Minibinder design against a Mycoplasma phosphoesterase

The target is a phosphoesterase from Mycoplasma, or possibly one domain of it. Its binding site comprises an exposed β-strand, a neighbouring strand and the surrounding loops.

Target sequence: MKKILAISDNHGNKKIVDKILSIEEYDLAIHLGDSEFDSKWANSRFDYAVEGNNDFNGLPLEIKFTFEGLNFLIMHGHTRGIYVHNWDNLPIKIAKQENIDVLIHGHSHIPYIIEKQGVFTSCPGSTTIPRTSDGPTYSVYTIKNRKIYGEIKSIPML

The starting design is a 65-residue minibinder: KVELLKVGPNYFSFRLNGDTYSLPNAFAKVFLSPEIRKSIGMSEEEYKELQEQYKKEVYKQLYLR

Predicted starting complex, target first:
Amino acid sequence: MKKILAISDNHGNKKIVDKILSIEEYDLAIHLGDSEFDSKWANSRFDYAVEGNNDFNGLPLEIKFTFEGLNFLIMHGHTRGIYVHNWDNLPIKIAKQENIDVLIHGHSHIPYIIEKQGVFTSCPGSTTIPRTSDGPTYSVYTIKNRKIYGEIKSIPML
Amino acid sequence: KVELLKVGPNYFSFRLNGDTYSLPNAFAKVFLSPEIRKSIGMSEEEYKELQEQYKKEVYKQLYLR
């Protein structure tokens, strides 16, 4: 059983990122963009990190990798047009078109997990600027026997 | 067929016709816009059933706290 920690859209709040990294157990850490820090900051904390639309750090726009027998595609999503009006369908379409098992993205600040049509798609939400009244979030995914499960984690409002 | 799986602090999860969704609790407060229901293929009967399951679970959690 392997765990992935996903953080996105912290928009300059590195303290919350470091807090989450210190309290969670994970085998892989990913950042889905809009950190607003340089690549050195991101690469020292995350195994994979992508560039968001508010970043000027030269990180990859998209990353494909294989982990625990699953094919992943991660991106911020702005370059593919993923946003608040299509988060529930466009990521599924992209993952199916590119033969991806798991697509994780940022940008919308809307946390969700969908498993549909043989693909798993998700957004961790924003640690800092949530777009739902539920508050700031991140996500953890668990892989066992090539099956992925996810959980949206809340950050207590201070 | 629709089945509520979980109501968490920030999201709720349900199964609809074999597919699994975890969506923000904020979407349950006005309870799934017509556009979202159409997009995921939820019938009016499934919508009403999920609403009732959600309300029951929320009240149960309030009294178990």
């Amino acid at each position: 059983m392997k765990k992935i920690l996903a953080i996105s859209d912290n928009h300059g709040n590195k303290k919350i990122v470091d807090k989450i990294l210190s309290i969670e157990e994970y085998d892989l850490a990913i950042h889905l963009g809009d950190s607003e820090f340089d690549s050195k900051w991101a690469n020292s904390r995350f195994d994979y990190a992508v560039e968001g639309n508010n970043d000027f750090n030269g990180l990859p726009l998209e990353i494909k990798f294989t982990f625990e027998g699953l094919n992943f595609l991660i991106m911020h999503g702005h370059t593919r047009g993923i946003y608040v009006h299509n988060w529930d369908n466009l990521p599924i379409k992209i993952a199916k078109q590119e033969n991806i098992d798991v697509l994780i993205h940022g940008h919308s600040h809307i946390p969700y997990i969908i498993e549909k049509q043989g693909v798993f798609t998700s957004c961790p939400g924003s640690t800092t600027i949530p777009r739902t009244s539920d508050g700031p979030t991140y996500s953890v995914y668990t892989i066992k026997n090539r099956k992925i499960y996810g959980e949206i984690k809340s950050i207590p409002m201070l | 067929k629709v089945e509520l799986l979980k109501v968490g602090p920030n999201y709720f999860s349900f199964r609809l016709n074999g597919d699994t969704y975890s969506l923000p609790n904020a979407f349950a407060k006005v309870f799934l816009s017509p556009e979202i229901r159409k997009s995921i293929g939820m019938s009016e009967e499934e919508y009403k059933e999920l609403q009732e399951q959600y309300k029951k679970e929320v009240y149960k959690q309030l009294y178990l706290r």

The binder's third strand pairs with the exposed strand, Thr20 and Ser22 making backbone hydrogen bonds to target Glu115 and Ile113. Binder Asn25 and Ala26 hold target Asp134 through their backbone, while Leu23 and Phe27 rest against target Trp87. All structures and effects described here are computed predictions of the interface, not measurements. Each variant is built on, and compared with, the best design so far, called the incumbent.

What D19E with S22L does to predicted binding is weaken it sharply. Originally, binder Asp19 lies against target Lys116 and Ser22 against target Ile113. The variant cannot be placed reliably. Leucine may crowd the strand pairing, but the edits are not tested separately.

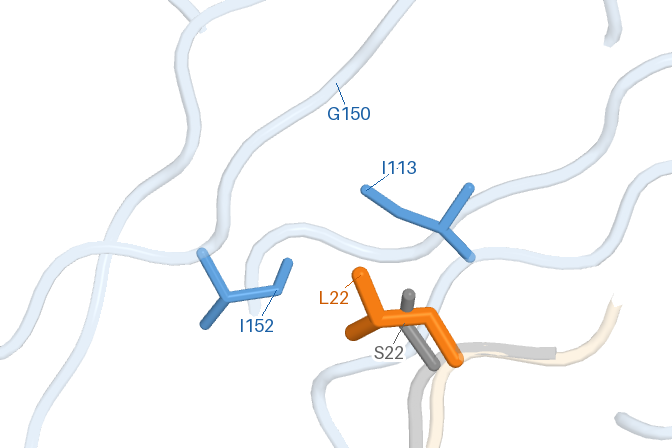
S22L near target Ile113, Gly150 and Ile152, with the old side chain gray, the new one orange and target residues blue. Each close-up shows one of several predicted models, with close polar atoms joined by dashes; the description keeps to bonds found in a majority of the models.

D19Q, N25K and A26H on the target: probable severe impairment. The edits remove a negative charge beside target Lys116 and enlarge both residues holding target Asp134. Either could matter, but no dependable binding mode emerges to show how.

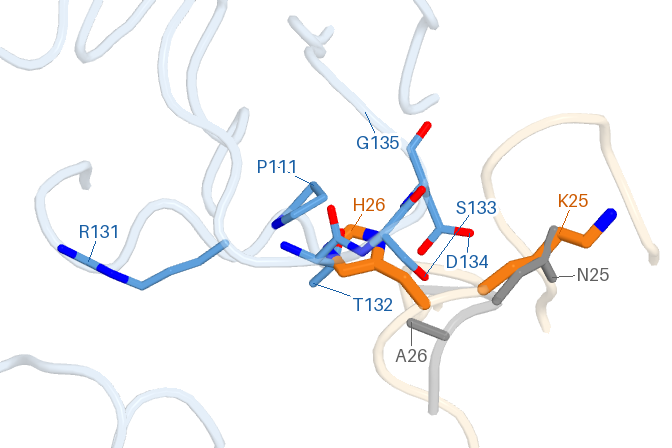
A26H and N25K laid onto the earlier design's pose, near target Thr132, Ser133 and Asp134.

For N10T with I36F, the direction of predicted binding is upward. Binder Asn10 touches target Asp134, Thr137 and Ser154. Threonine keeps a hydrogen bond to Ser154 and lies against Ile152 instead, which may suit its methyl group. Position 36 makes no lasting contact either way, and binder Tyr21 loses its hydrogen bond to target Lys116. Both edits enter the incumbent.

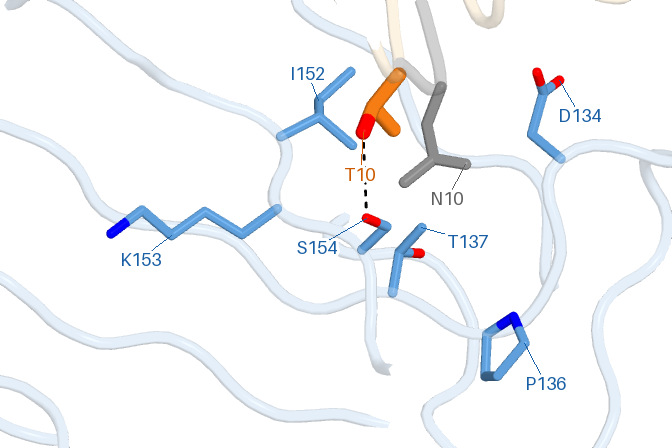
N10T among target Asp134, Thr137, Ile152 and Ser154.

Grafting T10F and A26H onto the incumbent greatly loosens its predicted grip. Phe10 still touches target Ser154 but gives up the hydrogen bond and the Ile152 contact. His26 adds contact with target Thr132 and a hydrogen bond to Ser133, and further contacts form elsewhere. Losing threonine's fit may outweigh these gains, or histidine may itself be a burden.

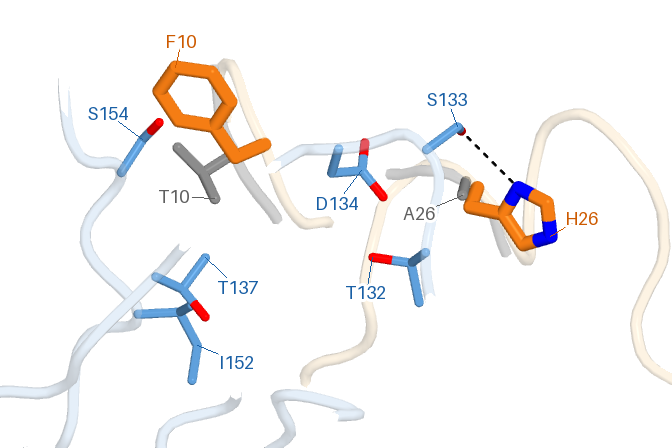
T10F and A26H with target Thr132, Ser133, Asp134, Ile152 and Ser154.

Predicted binding with Y11D worsens. The tyrosine ring covers target Glu151 and Ile152, whereas aspartate only grazes Ile152. Lost packing and a negative charge near Glu151 are the likely causes, and new contacts at binder Thr10, Tyr21 and Phe36 do not compensate.

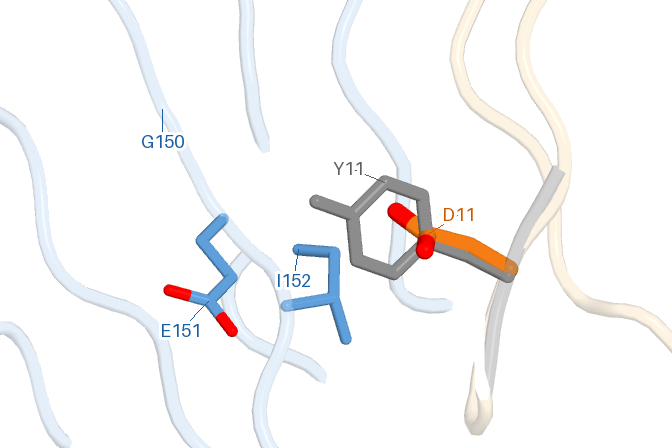
Y11D beside target Gly150, Glu151 and Ile152.

Together, Y21S, S22Q, L23F and F27I are expected to weaken binding greatly. They rework the centre of the interface, where binder Tyr21 meets target Ile114, Ser22 meets Ile113, and Leu23 and Phe27 meet Trp87. The model finds no convincing placement, so no single edit can be blamed.

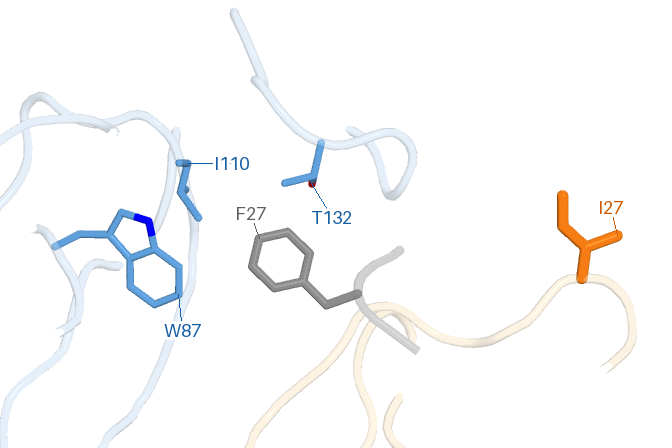
F27I laid onto the earlier design's pose, near target Trp87, Ile110 and Thr132.

A26S and L62K on the target: probable improvement. Serine keeps alanine's backbone bond to target Asp134 and adds one from its hydroxyl, a compact partner for a carboxylate. Binder Pro24 shifts from target Thr132 to Asp134, Phe36 reaches target Trp87, and Tyr21 regains its bond to target Lys116. Position 62 stays off the interface. Both edits are kept.

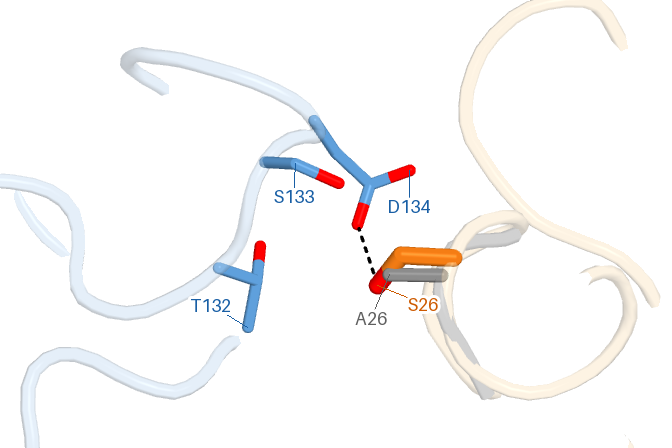
A26S beside target Thr132, Ser133 and Asp134.

With K6R, D19S, S22G and N25R, predicted binding heads steeply downward. Most contacts survive: binder position 6 still brushes target Glu151, position 19 touches Lys116, and the backbone bonds at 22 and 25 remain. Glycine, however, loses serine's packing against target Ile113 and may make the strand more flexible, which could explain part of the drop.

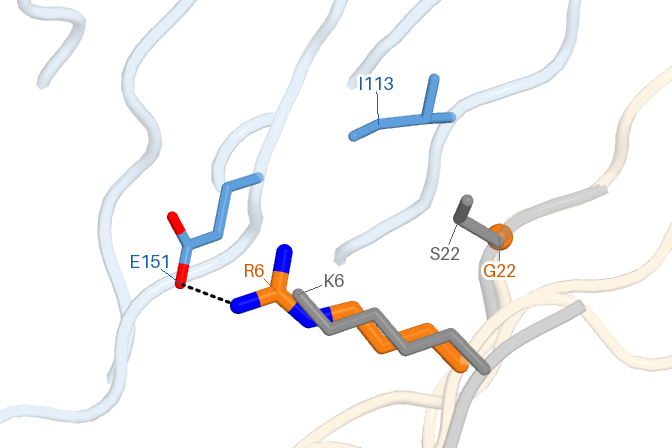
S22G and K6R with target Ile113 and Glu151.

Adding T10Q, L23F and F27S greatly loosens the incumbent's modelled grip, and the variant has no trustworthy position on the target. Glutamine replaces the short threonine bonded to target Ser154, while serine removes the ring lying against target Trp87 and Ile110. A larger residue at 23 may be unable to make up for that ring.

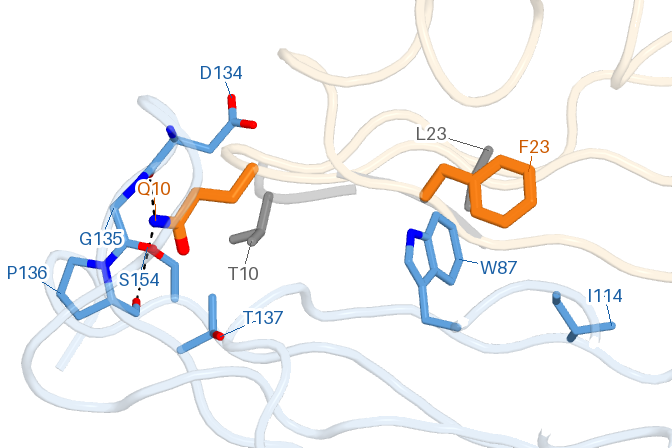
T10Q and L23F near target Trp87, Ile114, Thr137 and Ser154.

Predicted binding with T20I, V30G and K55E improves. Ile20 retains threonine's backbone bond to target Glu115 and also packs against that residue. Isoleucine favours strands and offers more nonpolar surface, a plausible benefit here. Positions 30 and 55 have no persistent target contact, though indirect effects are possible. All three edits are carried forward.

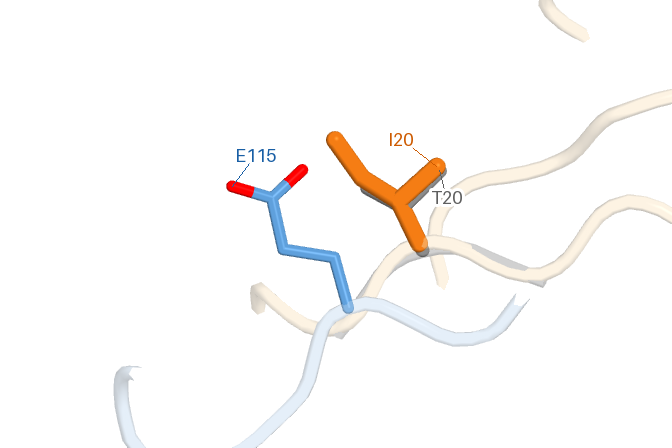
T20I against target Glu115.

What G8K, P9E, F31E and R65Q do to predicted binding is strengthen it. None of the old residues touches the target consistently. Now binder Glu31 hydrogen-bonds to target Ser133, Glu9 skims Ser154, and Tyr11 gains a hydrogen bond to Glu151, while Lys8 and Gln65 stay clear. The polar contacts at the rim may account for the gain. All four edits join the incumbent.

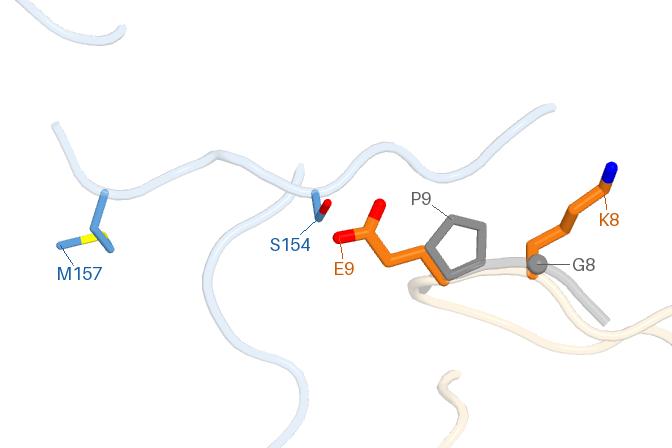
P9E and G8K near target Ser154 and Met157.

D19Y and S22W on the target: probable severe impairment. Large rings replace the small residues facing target Lys116 and Ile113, and the predicted placement becomes unreliable. Their bulk may keep the strands from pairing.

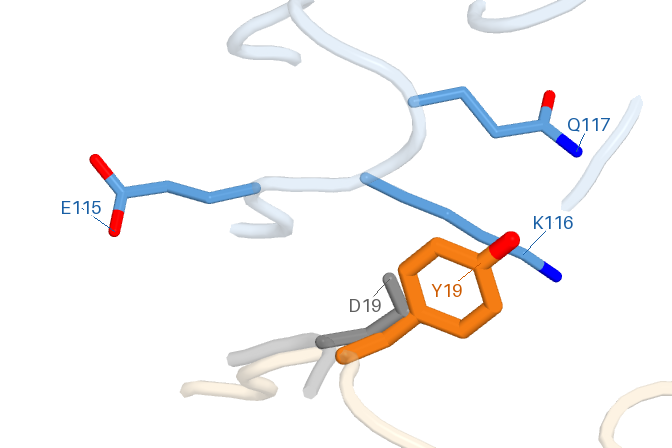
D19Y near target Glu115, Lys116 and Gln117.

For Y21H with S39D, the direction of predicted binding is downward. Histidine, like tyrosine, lies against target Ile114. Binder Ser39 hydrogen-bonds to target Asp88, but its replacement puts one negative charge beside another. Repulsion is the likeliest cause, although the smaller ring at 21 may contribute.

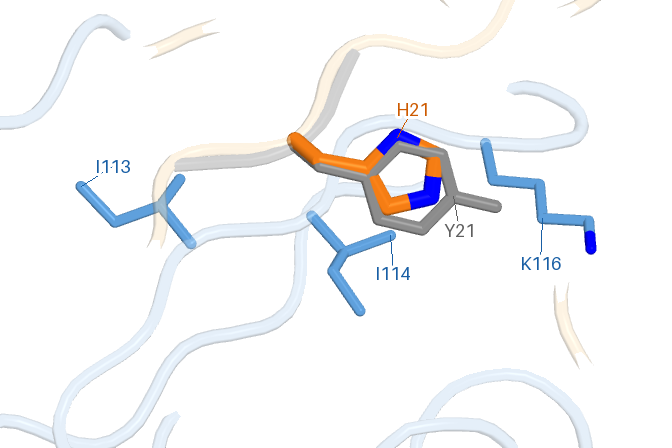
Y21H beside target Ile113, Ile114 and Lys116.

Grafting S22R and N25Q onto the incumbent greatly loosens its predicted grip. Arg22 keeps the contacts with target Ile113 and adds a salt bridge to Glu115, and Gln25 keeps the backbone bond to Asp134. Elsewhere, binder Thr10 trades its bond to the target's Ser154 backbone for Ile152, Pro24 slips from Asp134 to Thr132, and Glu31 lets go of Ser133. The binder may be shifting to accommodate the longer side chains.

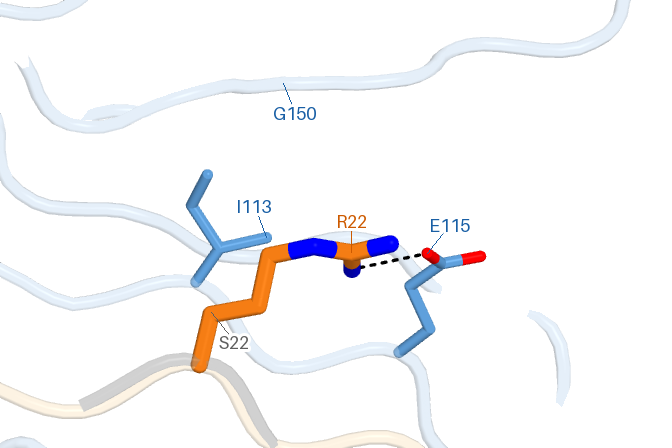
S22R with target Ile113, Glu115 and Gly150.

Predicted binding with Y63A improves. Neither tyrosine nor alanine makes lasting target contact from this spot in the binder's last helix. Binder Phe27 gains contact with target Thr132, and Ser39 a hydrogen bond to target Asn89. The effect appears indirect, and the contacts do not reveal its cause. The edit is kept.

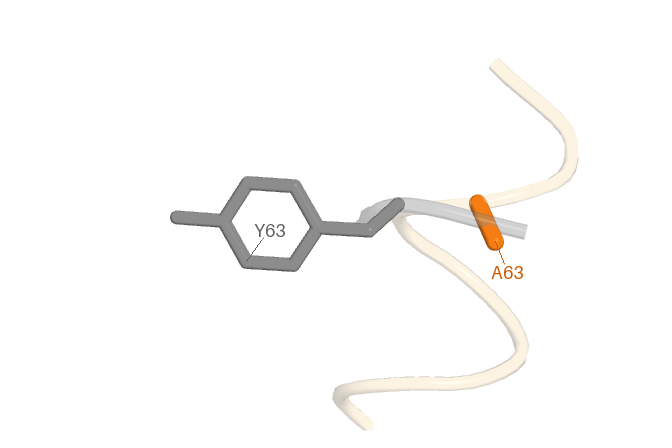
Y63A, with no target residue close enough to be drawn.

What K6Y with S26A does to predicted binding is weaken it. In this incumbent, binder Lys6 forms a salt bridge with target Glu151, which tyrosine cannot replace. Ala26 keeps the backbone bond to target Asp134 but lacks serine's hydroxyl bond. Binder Tyr11 also loses its bond to Glu151, and Thr10 its packing on target Ile152. Either edit could be responsible.

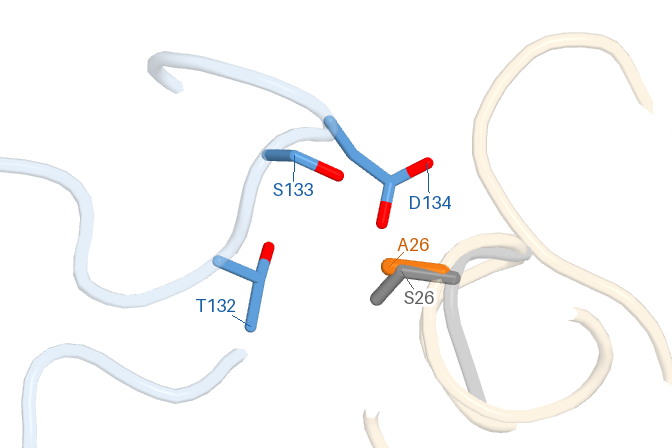
S26A beside target Thr132, Ser133 and Asp134.

The best design overall is the Y63A variant, with a confidently modelled interface and far better predicted binding than the start. It carries G8K, P9E, N10T, T20I, A26S, V30G, F31E, I36F, K55E, L62K, Y63A and R65Q.

Final sequence: KVELLKVKETYFSFRLNGDIYSLPNSFAKGELSPEFRKSIGMSEEEYKELQEQYEKEVYKQKALQ

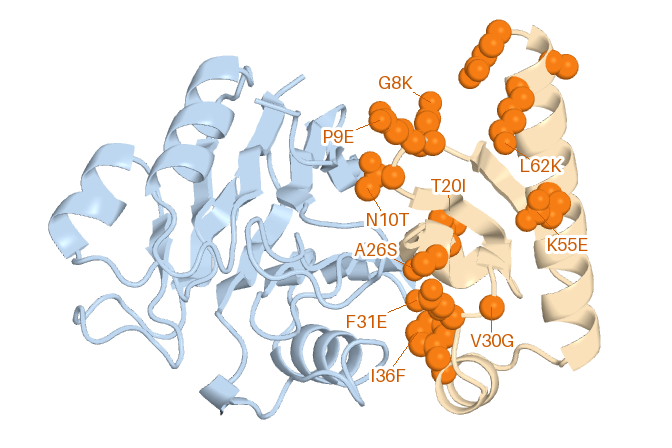
The final complex, target pale blue and binder pale orange, with side chains that differ from the start as orange spheres.

The predictions favour a binder that pairs a strand with target Ile113 and Glu115, using a small serine at 22 and a branched, nonpolar residue at 20. They favour nonpolar cover around that strand: Tyr11 on target Glu151 and Ile152, Tyr21 on Ile114, and Leu23, Phe27 and Phe36 on Trp87. Short hydroxyl side chains suit the polar spots, with Thr10 at target Ser154, Ser26 at Asp134, and Ser39 at Asp88 and Asn89. At the rim, Lys6 complements target Glu151, Asp19 sits by Lys116, and Glu31 reaches Ser133.

The predictions disfavour acids facing target Glu151 or Asp88, bulky residues at binder positions 10, 22 and 26, and loss of the ring at 27. Every variant altering Asp19, Ser22, Leu23 or Asn25 is predicted to bind far worse, so these are best retained. Most edits are tested in groups, however, leaving their individual roles uncertain.